Biochemist: The target is a winged helix-turn-helix transcriptional regulator from Bacillota, and the chosen site poses a mixed problem. Greasy side chains lie close to both positive and negative charges, so a binder must bury carbon in some places and match charge in others. The binder is a small helical protein of 85 residues, rich in arginine. These are the sequences.

Target: MRIGTEKRRRKFGEGTEKNRHIELNDTQKRILNFLSDDPNLSAVRLAEQLGISSRNVEKNIKKLKEYGILIRHGSPKNGYWEIVVEN

Starting design: QQRRRRAGRGRRERRARARAARFLRLLLRSERASRIYNELQEFFERMLQQTSDPERKRRIQRNLRRLRRNYRRQMRRAEAEAAAQ

Backbone model:
Amino acid sequence: MRIGTEKRRRKFGEGTEKNRHIELNDTQKRILNFLSDDPNLSAVRLAEQLGISSRNVEKNIKKLKEYGILIRHGSPKNGYWEIVVEN
Amino acid sequence: QQRRRRAGRGRRERRARARAARFLRLLLRSERASRIYNELQEFFERMLQQTSDPERKRRIQRNLRRLRRNYRRQMRRAEAEAAAQ
């Protein structure tokens, strides 16, 4: 039931710039994969696991938050990430 | 007689346009949310196919369930807002 309710085609969104395509890059996908496995990971820990700088991780997390895909819960130090759909 | 009718007609037309604009914004917001949900659902489903660790599979499935609940809640809110138009 719930999976089938969103089988509508994307035709309703065509013709407006506000429905721009969201395309995740490889770094963003890797971040989501790690966070889906361990939502408590910090940007520093993610950077270590990805082999990239903390600044690069923070930049990509900011983009994921702007897309409405990530929400931070709790404090900056002791919080966790949730993967969502923000409208 | 026509002058009075024109003034009343203009006010009603402005309110109707405002109502239509609000309804259209709600529809576009819902379409964007549906597109995001579909992308994330496909992403997690691909991860499930590529993951052999049972514990990681359970965590991904849990994330999918939370994502679905979050999405349904947002769609119900959008429907309620549209019905209030």
């Amino acid at each position: 039931m719930r999976i089938g309710t969103e089988k509508r085609r994307r035709k309703f969104g065509e013709g407006t710039e506000k429905n721009r395509h969201i395309e995740l890059n490889d770094t963003q996908k890797r971040i989501l994969n790690f966070l889906s496995d361990d939502p408590n990971l910090s940007a520093v820990r993610l950077a270590e696991q990805l082999g990239i700088s903390s600044r690069n991780v923070e930049k990509n997390i900011k983009k994921l938050k702007e897309y409405g895909i990530l929400i931070r819960h709790g404090s900056p130090k002791n919080g966790y990430w949730e993967i969502v759909v923000e409208n | 007689q026509q002058r009075r009718r024109r003034a009343g007609r203009g006010r009603r037309e402005r309110r109707a346009r405002a109502r239509a604009a609000r309804f259209l914004r709600l529809l576009l917001r819902s379409e964007r949310a549906s597109r995001i949900y579909n992308e994330l659902q496909e992403f997690f489903e691909r991860m499930l196919q590529q993951t052999s660790d049972p514990e990681r599979k359970r965590r991904i499935q849990r994330n999918l369930r939370r994502l679905r609940r979050n999405y349904r809640r947002q769609m119900r809110r959008a429907e309620a807002e549209a019905a209030a138009q």

How does the starting design meet that surface?

Structural biologist: With two helices. These poses and binding calls all come from structure prediction; nobody has measured them. In the model, binder helix 1 sets I36, Y37, L40 and F44 against a greasy patch that includes target I22, I69, I83 and V85, while F43 lies over target K29, L32 and N33. On binder helix 2, R56 and R59 form salt bridges with target D37, and L67, N70 and Y71 meet target V84 and V85.

Biochemist: Take a mutant with F to E at position 43, Y to N at position 71 and R to Y at position 72. What happens?

Structural biologist: It is predicted to bind worse, so the starting design remains the best design so far. F43 rested on target K29, L32 and N33, and Y71 on target V85; R72 had no steady partner. The mutant's own pose is too uncertain to read. Losing two aromatic rings from carbon-rich contacts may be the cost, though the three substitutions can't be separated.

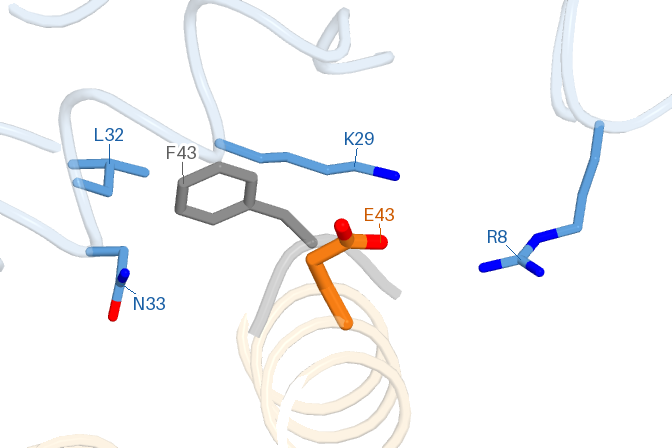
F43E in close-up, with the old side chain gray, the new one orange, and target residues R8, K29, L32 and N33 blue. These views use one predicted model apiece and draw its polar contacts as dashes; some don't hold up in repeat predictions, and the text doesn't count them.

Biochemist: Next, R to L at position 29, N to A at position 38 and Q to L at position 74.

Structural biologist: This mutant is predicted to bind worse, and the best design so far stays. R29 and Q74, one on each helix, both lie against target N87; N38 touches nothing steadily. The new contacts can't be modelled reliably. Leucine offers a polar asparagine no polar partner, which may hurt, but that is a guess about a combined change.

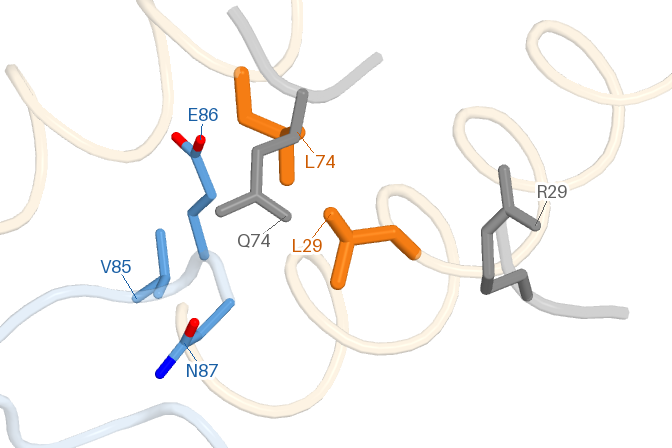
Q74L and R29L in close-up, with target residues V85, E86 and N87.

Biochemist: What if Q to L at position 74 comes with N to V at position 70 instead?

Structural biologist: That is also predicted to bind worse, and it is not carried forward. The N70 side chain hydrogen-bonds to the backbone of target V85 while resting on V84, and Q74 lies against N87. The mutant gives no trustworthy pose. Valine cannot make that hydrogen bond, a plausible reason for the loss. Q74L has now appeared in two weaker mutants, but never alone.

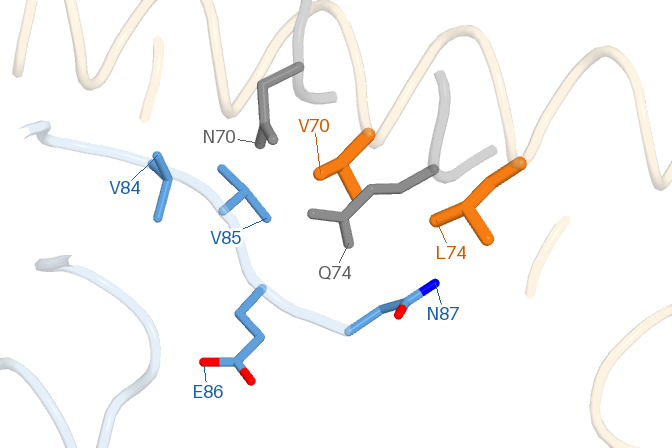
Q74L and N70V laid onto the earlier design's pose, with target residues V84, V85, E86 and N87.

Biochemist: And R to Q at position 29 with R to S at position 35?

Structural biologist: The pair is predicted to bind worse, so the starting design still leads. R29 lies against target N87, whereas R35 has no steady contact at this stage. With no dependable pose for the mutant, the contacts don't explain the drop, nor say which substitution matters.

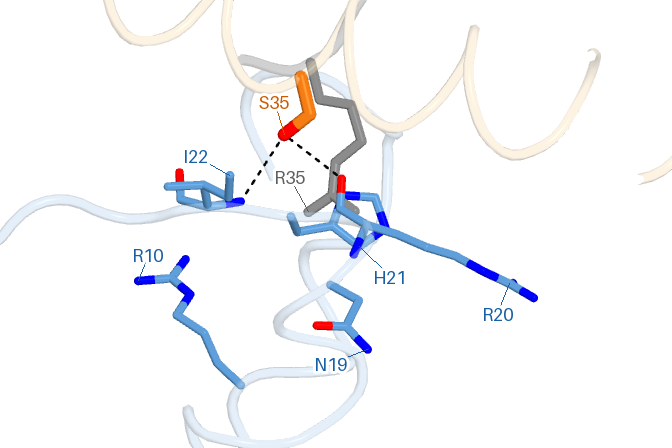
R35S in close-up, with target residues R10, N19, R20, H21 and I22.

Biochemist: Now a single substitution, A to L at position 33 on helix 1.

Structural biologist: This mutant is predicted to bind better and becomes the best design so far. A33 only grazes target V85 and N87; L33 rests firmly on V85, E86 and N87. The likely reason is size: leucine covers greasy surface that alanine is too short to reach. Because nothing else changes, the predicted gain belongs to this substitution.

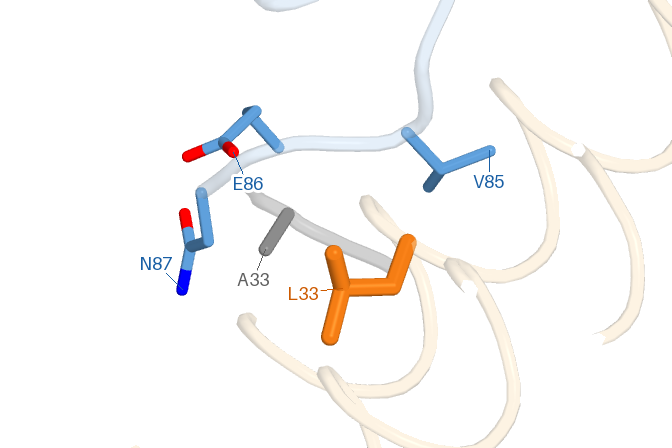
A33L in close-up, with target residues V85, E86 and N87.

Biochemist: Would aromatics do there? Try R to F at position 32 and L to F at position 33.

Structural biologist: The double mutant is predicted to bind far worse, and L33 is kept. The R32 side chain hydrogen-bonds to the backbone of target E66 and Y67, and L33 covers V85, E86 and N87. The replacement contacts are unresolved. Phenylalanine cannot supply R32's hydrogen bonds, which may explain much of the damage, but the two changes are not tested apart.

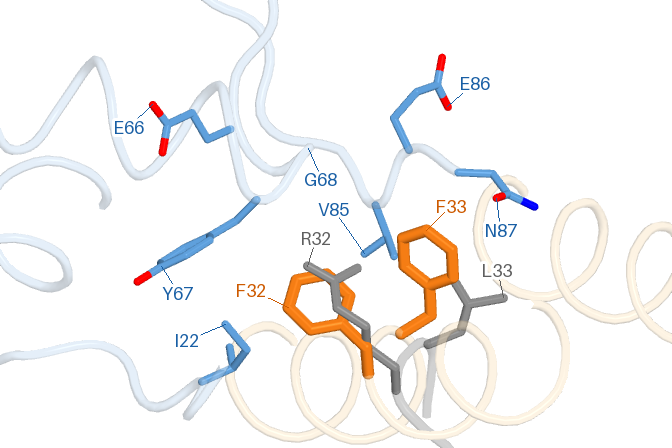
R32F and L33F in close-up, with target residues I22, E66, Y67, G68, V85, E86 and N87.

Biochemist: Consider L to F at position 28 together with R to Q at position 29.

Structural biologist: It is predicted to bind better and replaces the best design so far. F28 now brushes target N19, where L28 had no steady contact, and Q29 settles against N87, which R29 was only grazing. Elsewhere, R32 gains a hydrogen bond to the backbone of E86 and R66 a salt bridge with E82, while N70 loses V84. R29Q also sat in a weaker mutant beside R35S, so its effect may depend on its surroundings, and the gain can't be assigned to either substitution.

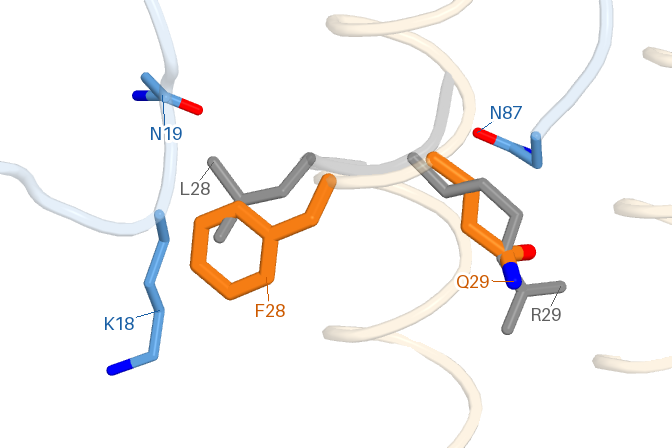
L28F and R29Q in close-up, with target residues K18, N19 and N87.

Biochemist: What about E to M at position 31 and I to W at position 36?

Structural biologist: That mutant is predicted to bind far worse, so both original residues stay. E31 has no steady contact, but I36 nestles among target I22, I69 and V85. The model can't place the mutant securely. Tryptophan may simply be too bulky for the space isoleucine fills, with E31M an untested second factor.

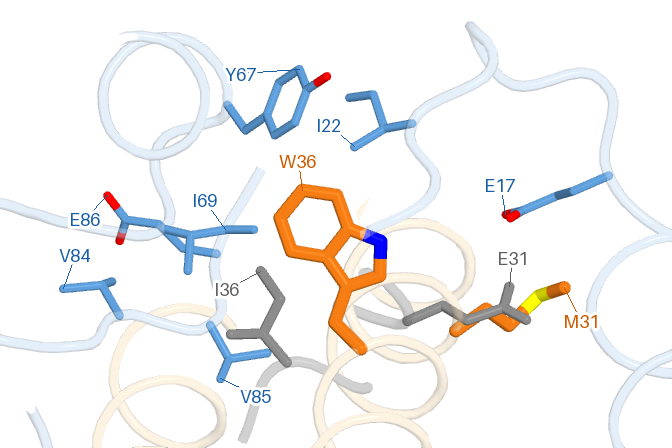
I36W and E31M in close-up, with target residues E17, I22, Y67, I69, V84, V85 and E86.

Biochemist: Try three polar or small replacements: L to N at position 33, R to G at position 35 and R to Q at position 46.

Structural biologist: The triple mutant is predicted to bind far worse and is dropped. N33 keeps V85 but loses E86 and N87. G35 gives up a light touch on R20 and H21, and R32 loses its hydrogen bonds to N87 and the E86 backbone. Q46 does remove a positive charge from beside target K29, yet that doesn't rescue the mutant. Asparagine's shorter, polar side chain probably covers this surface less well than leucine, though the blame is shared.

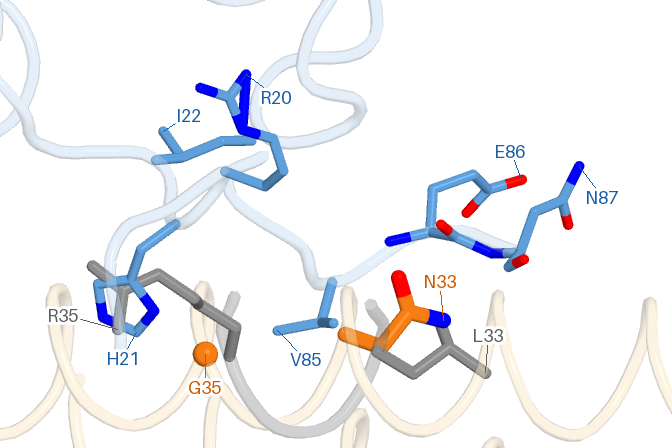
L33N and R35G in close-up, with target residues R20, H21, I22, V85, E86 and N87.

Biochemist: Now R to L at position 3, with N to V at position 63 on helix 2.

Structural biologist: The mutant is predicted to bind better and becomes the best design so far. Position 3 has no steady target contact before or after. N63 merely skims target S36, while V63 sits firmly against it. R59 regains D37 and L67 reaches I83, but L40 loses I83 and F43 loses L32 and N33. Valine may be easier to bury here than polar asparagine, although R3L is not ruled out as a contributor.

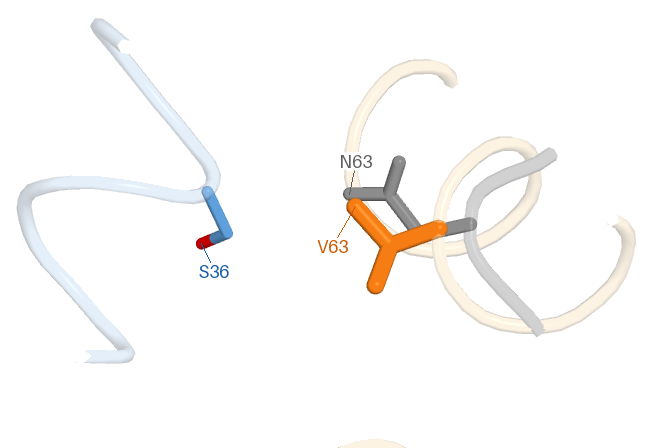
N63V in close-up, with target residue S36.

Biochemist: Suppose I to A at position 36 is paired with R to I at position 66.

Structural biologist: This is predicted to bind worse, and neither change is kept. A36 loses I69 and only skims I22 and V85. I66 gains just a faint touch on E82 and I83, where R66 had nothing steady. Alanine is probably too small to fill the space I36 occupies, but the pairing leaves some doubt.

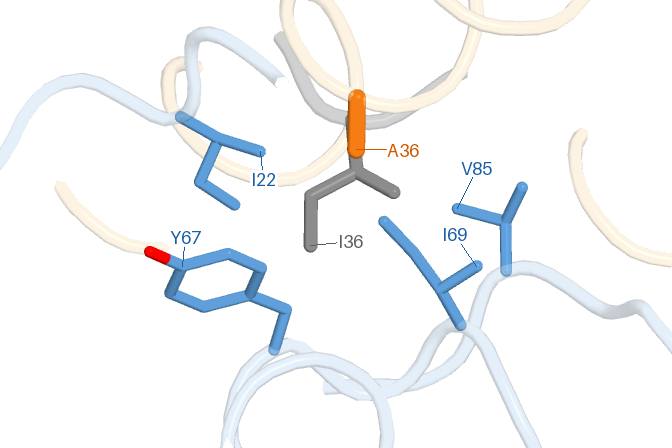
I36A in close-up, with target residues I22, Y67, I69 and V85.

Biochemist: And R to F at position 35, F to Y at position 43 and R to Y at position 56?

Structural biologist: Here the mutant is predicted to bind far worse, and the best design so far is unchanged. R35 hydrogen-bonds to target H21, and F43 rests on K29. R56 does more: its side chain hydrogen-bonds to N33, including the backbone, and to S36, and it lies against D37. No reliable pose shows what replaces these. Tyrosine lacks the positive charge that suits acidic D37, one likely cost among three changes.

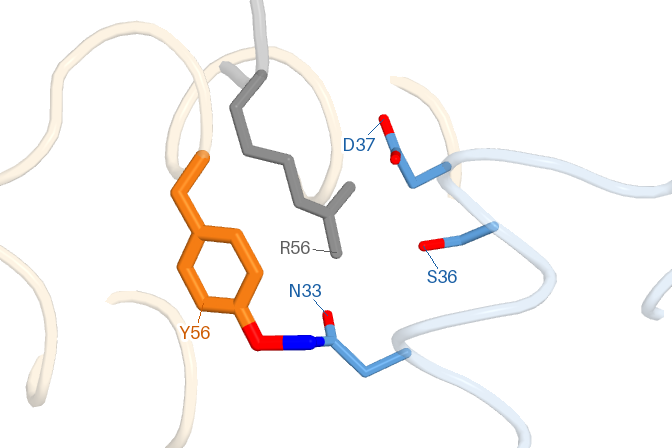
R56Y in close-up, with target residues N33, S36 and D37.

Biochemist: How does the design take F to K at position 43 and F to Q at position 44?

Structural biologist: Badly: it is predicted to bind far worse, and both phenylalanines remain. F43 covers target K29, and F44 rests on L32, S36 and I83. The mutant's contacts stay unresolved. K43 would bring a like charge towards K29, but E43, with the opposite charge, also belongs to a weaker mutant. Loss of greasy aromatic surface is therefore the more consistent explanation, still an inference from combined changes.

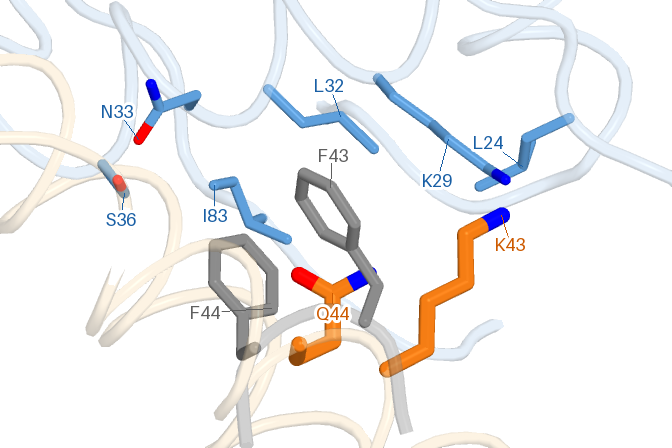
F44Q and F43K laid onto the earlier design's pose, with target residues L24, K29, L32, N33, S36 and I83.

Biochemist: Then some gentler changes: Q to N at position 29, S to T at position 34 and L to I at position 67.

Structural biologist: The prediction is essentially unchanged, so the best design so far stays. N29 has a weaker hold on N87, and position 34 touches nothing steadily. I67 keeps I83 and V84 and adds V85; V63 also gains I83, and Y71 gains V85. Against that, R32 loses its hydrogen bonds to N87 and the E86 backbone. Gains and losses may roughly cancel.

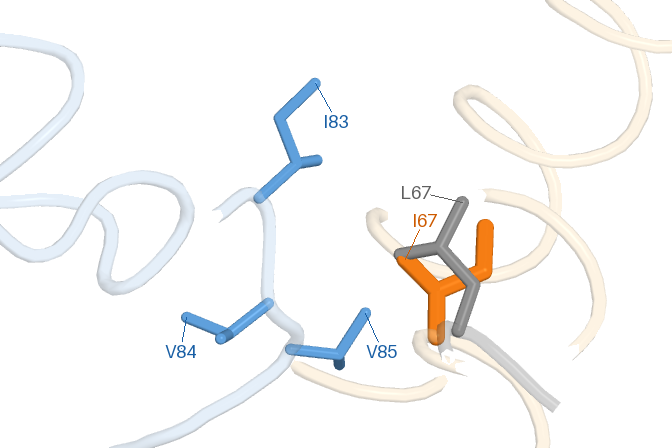
L67I in close-up, with target residues I83, V84 and V85.

Biochemist: What of F to M at position 28 and F to R at position 44?

Structural biologist: This one is predicted to bind far worse and goes no further. F28 has no steady contact in the current model, whereas F44 rests on L32, S36 and I83. The mutant yields no secure pose. Putting a charged arginine beside greasy L32 and I83 is the likelier problem, but F28M is not excluded.

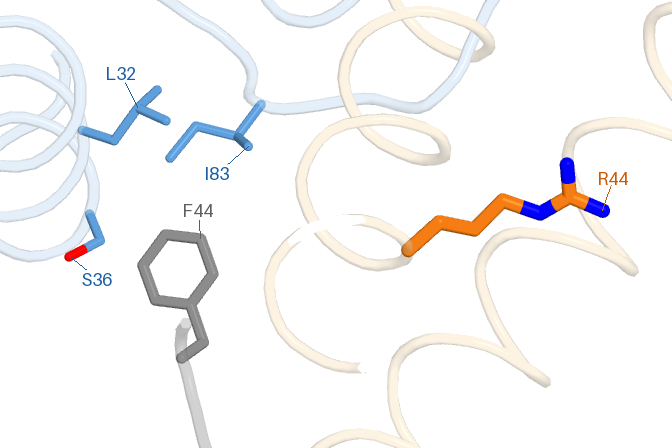
F44R laid onto the earlier design's pose, with target residues L32, S36 and I83.

Biochemist: Next, E to I at position 39 and R to N at position 66.

Structural biologist: The mutant is predicted to bind better and is the new best design so far. E39 touches target L24; I39 meets both L24 and I22. Position 66 has no steady contact either way. On helix 2, N70 gains V84 and Y71 gains V85. Greasy isoleucine probably suits I22 and L24 better than charged glutamate, though R66N may also contribute.

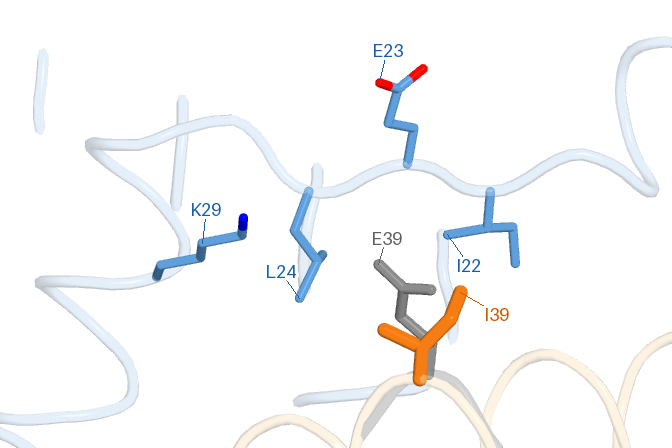
E39I in close-up, with target residues I22, E23, L24 and K29.

Biochemist: Now R to E at position 25, L to I at position 67 again, and Q to N at position 74.

Structural biologist: It is predicted to bind better, and all three substitutions are carried forward. E25 touches nothing steadily, as R25 did before it. I67 again adds V85 to I83 and V84, and V63 gains I83. Q74 lay against E86; N74 hydrogen-bonds to E86 and to the V85 backbone. Those polar contacts may help, since L67I made similar contacts earlier without improving the prediction, but the trio isn't separated.

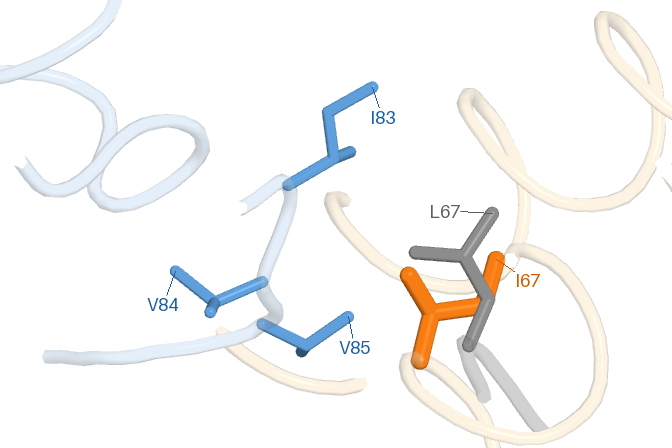
L67I in close-up, with target residues I83, V84 and V85.

Biochemist: And N to S at position 70 with R to E at position 72?

Structural biologist: No real change is predicted, so neither substitution is adopted. S70 keeps N70's contacts with V84 and V85 and adds a hydrogen bond to the V85 backbone, while position 72 remains without a steady partner. F28 shifts from R20 to F12, and I67 loses V85. Serine, also small and polar, seems a fair stand-in for asparagine here.

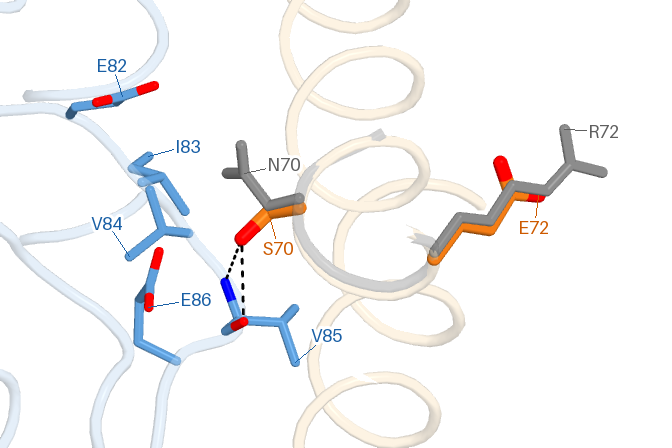
N70S and R72E in close-up, with target residues E82, I83, V84, V85 and E86.

Biochemist: So which design stands at the end, and how does it compare with the start?

Structural biologist: The mutant that brought in E25, I67 and N74, on top of the earlier gains. It is predicted to bind far better than the starting design, with a confidently modelled interface.

Best design: QQLRRRAGRGRRERRARARAARFLELLFQSERLSRIYNILQEFFERMLQQTSDPERKRRIQRVLRNIRRNYRRNMRRAEAEAAAQ

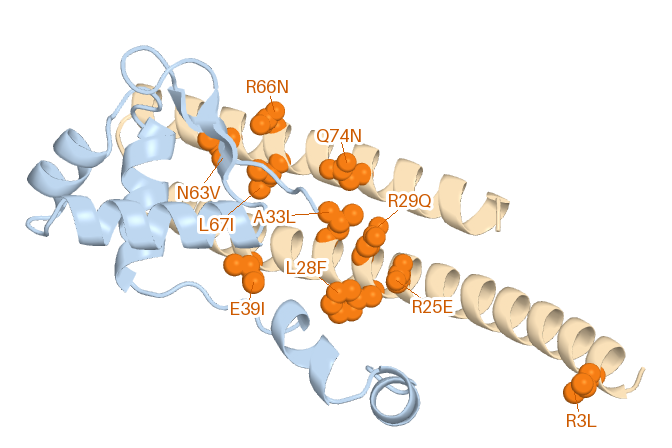
The whole final complex, target pale blue and binder pale orange, with side chains that differ from the start as orange spheres.

Biochemist: What, then, does this target want from a binder?

Structural biologist: On helix 1, the predictions favor greasy side chains of the right size. Leucine at 33 has the clearest support, because A33L was tested alone. Isoleucine at 36 suits I22, I69 and V85; the mutants with a larger or smaller residue there both fared worse. Phenylalanine at 43 and 44 looks worth keeping, and isoleucine at 39 suits I22 and L24.

Biochemist: And the polar positions?

Structural biologist: Arginine fits at 32 and 35, where its side chain reaches the target's backbone, and at 56 and 59, where it faces acidic D37. On helix 2, valine at 63 and isoleucine at 67 cover S36 and the I83 to V85 strand. Position 70 accepts asparagine or serine, and asparagine at 74 can hydrogen-bond near E86.

Biochemist: What should a designer avoid?

Structural biologist: The predictions speak against charged or polar replacements at 43 and 44, polar asparagine at 33, and leucine at 74. They also disfavor losing the arginines at 32, 35 and 56. Apart from A33L, those lessons come from combined substitutions, so each deserves testing alone.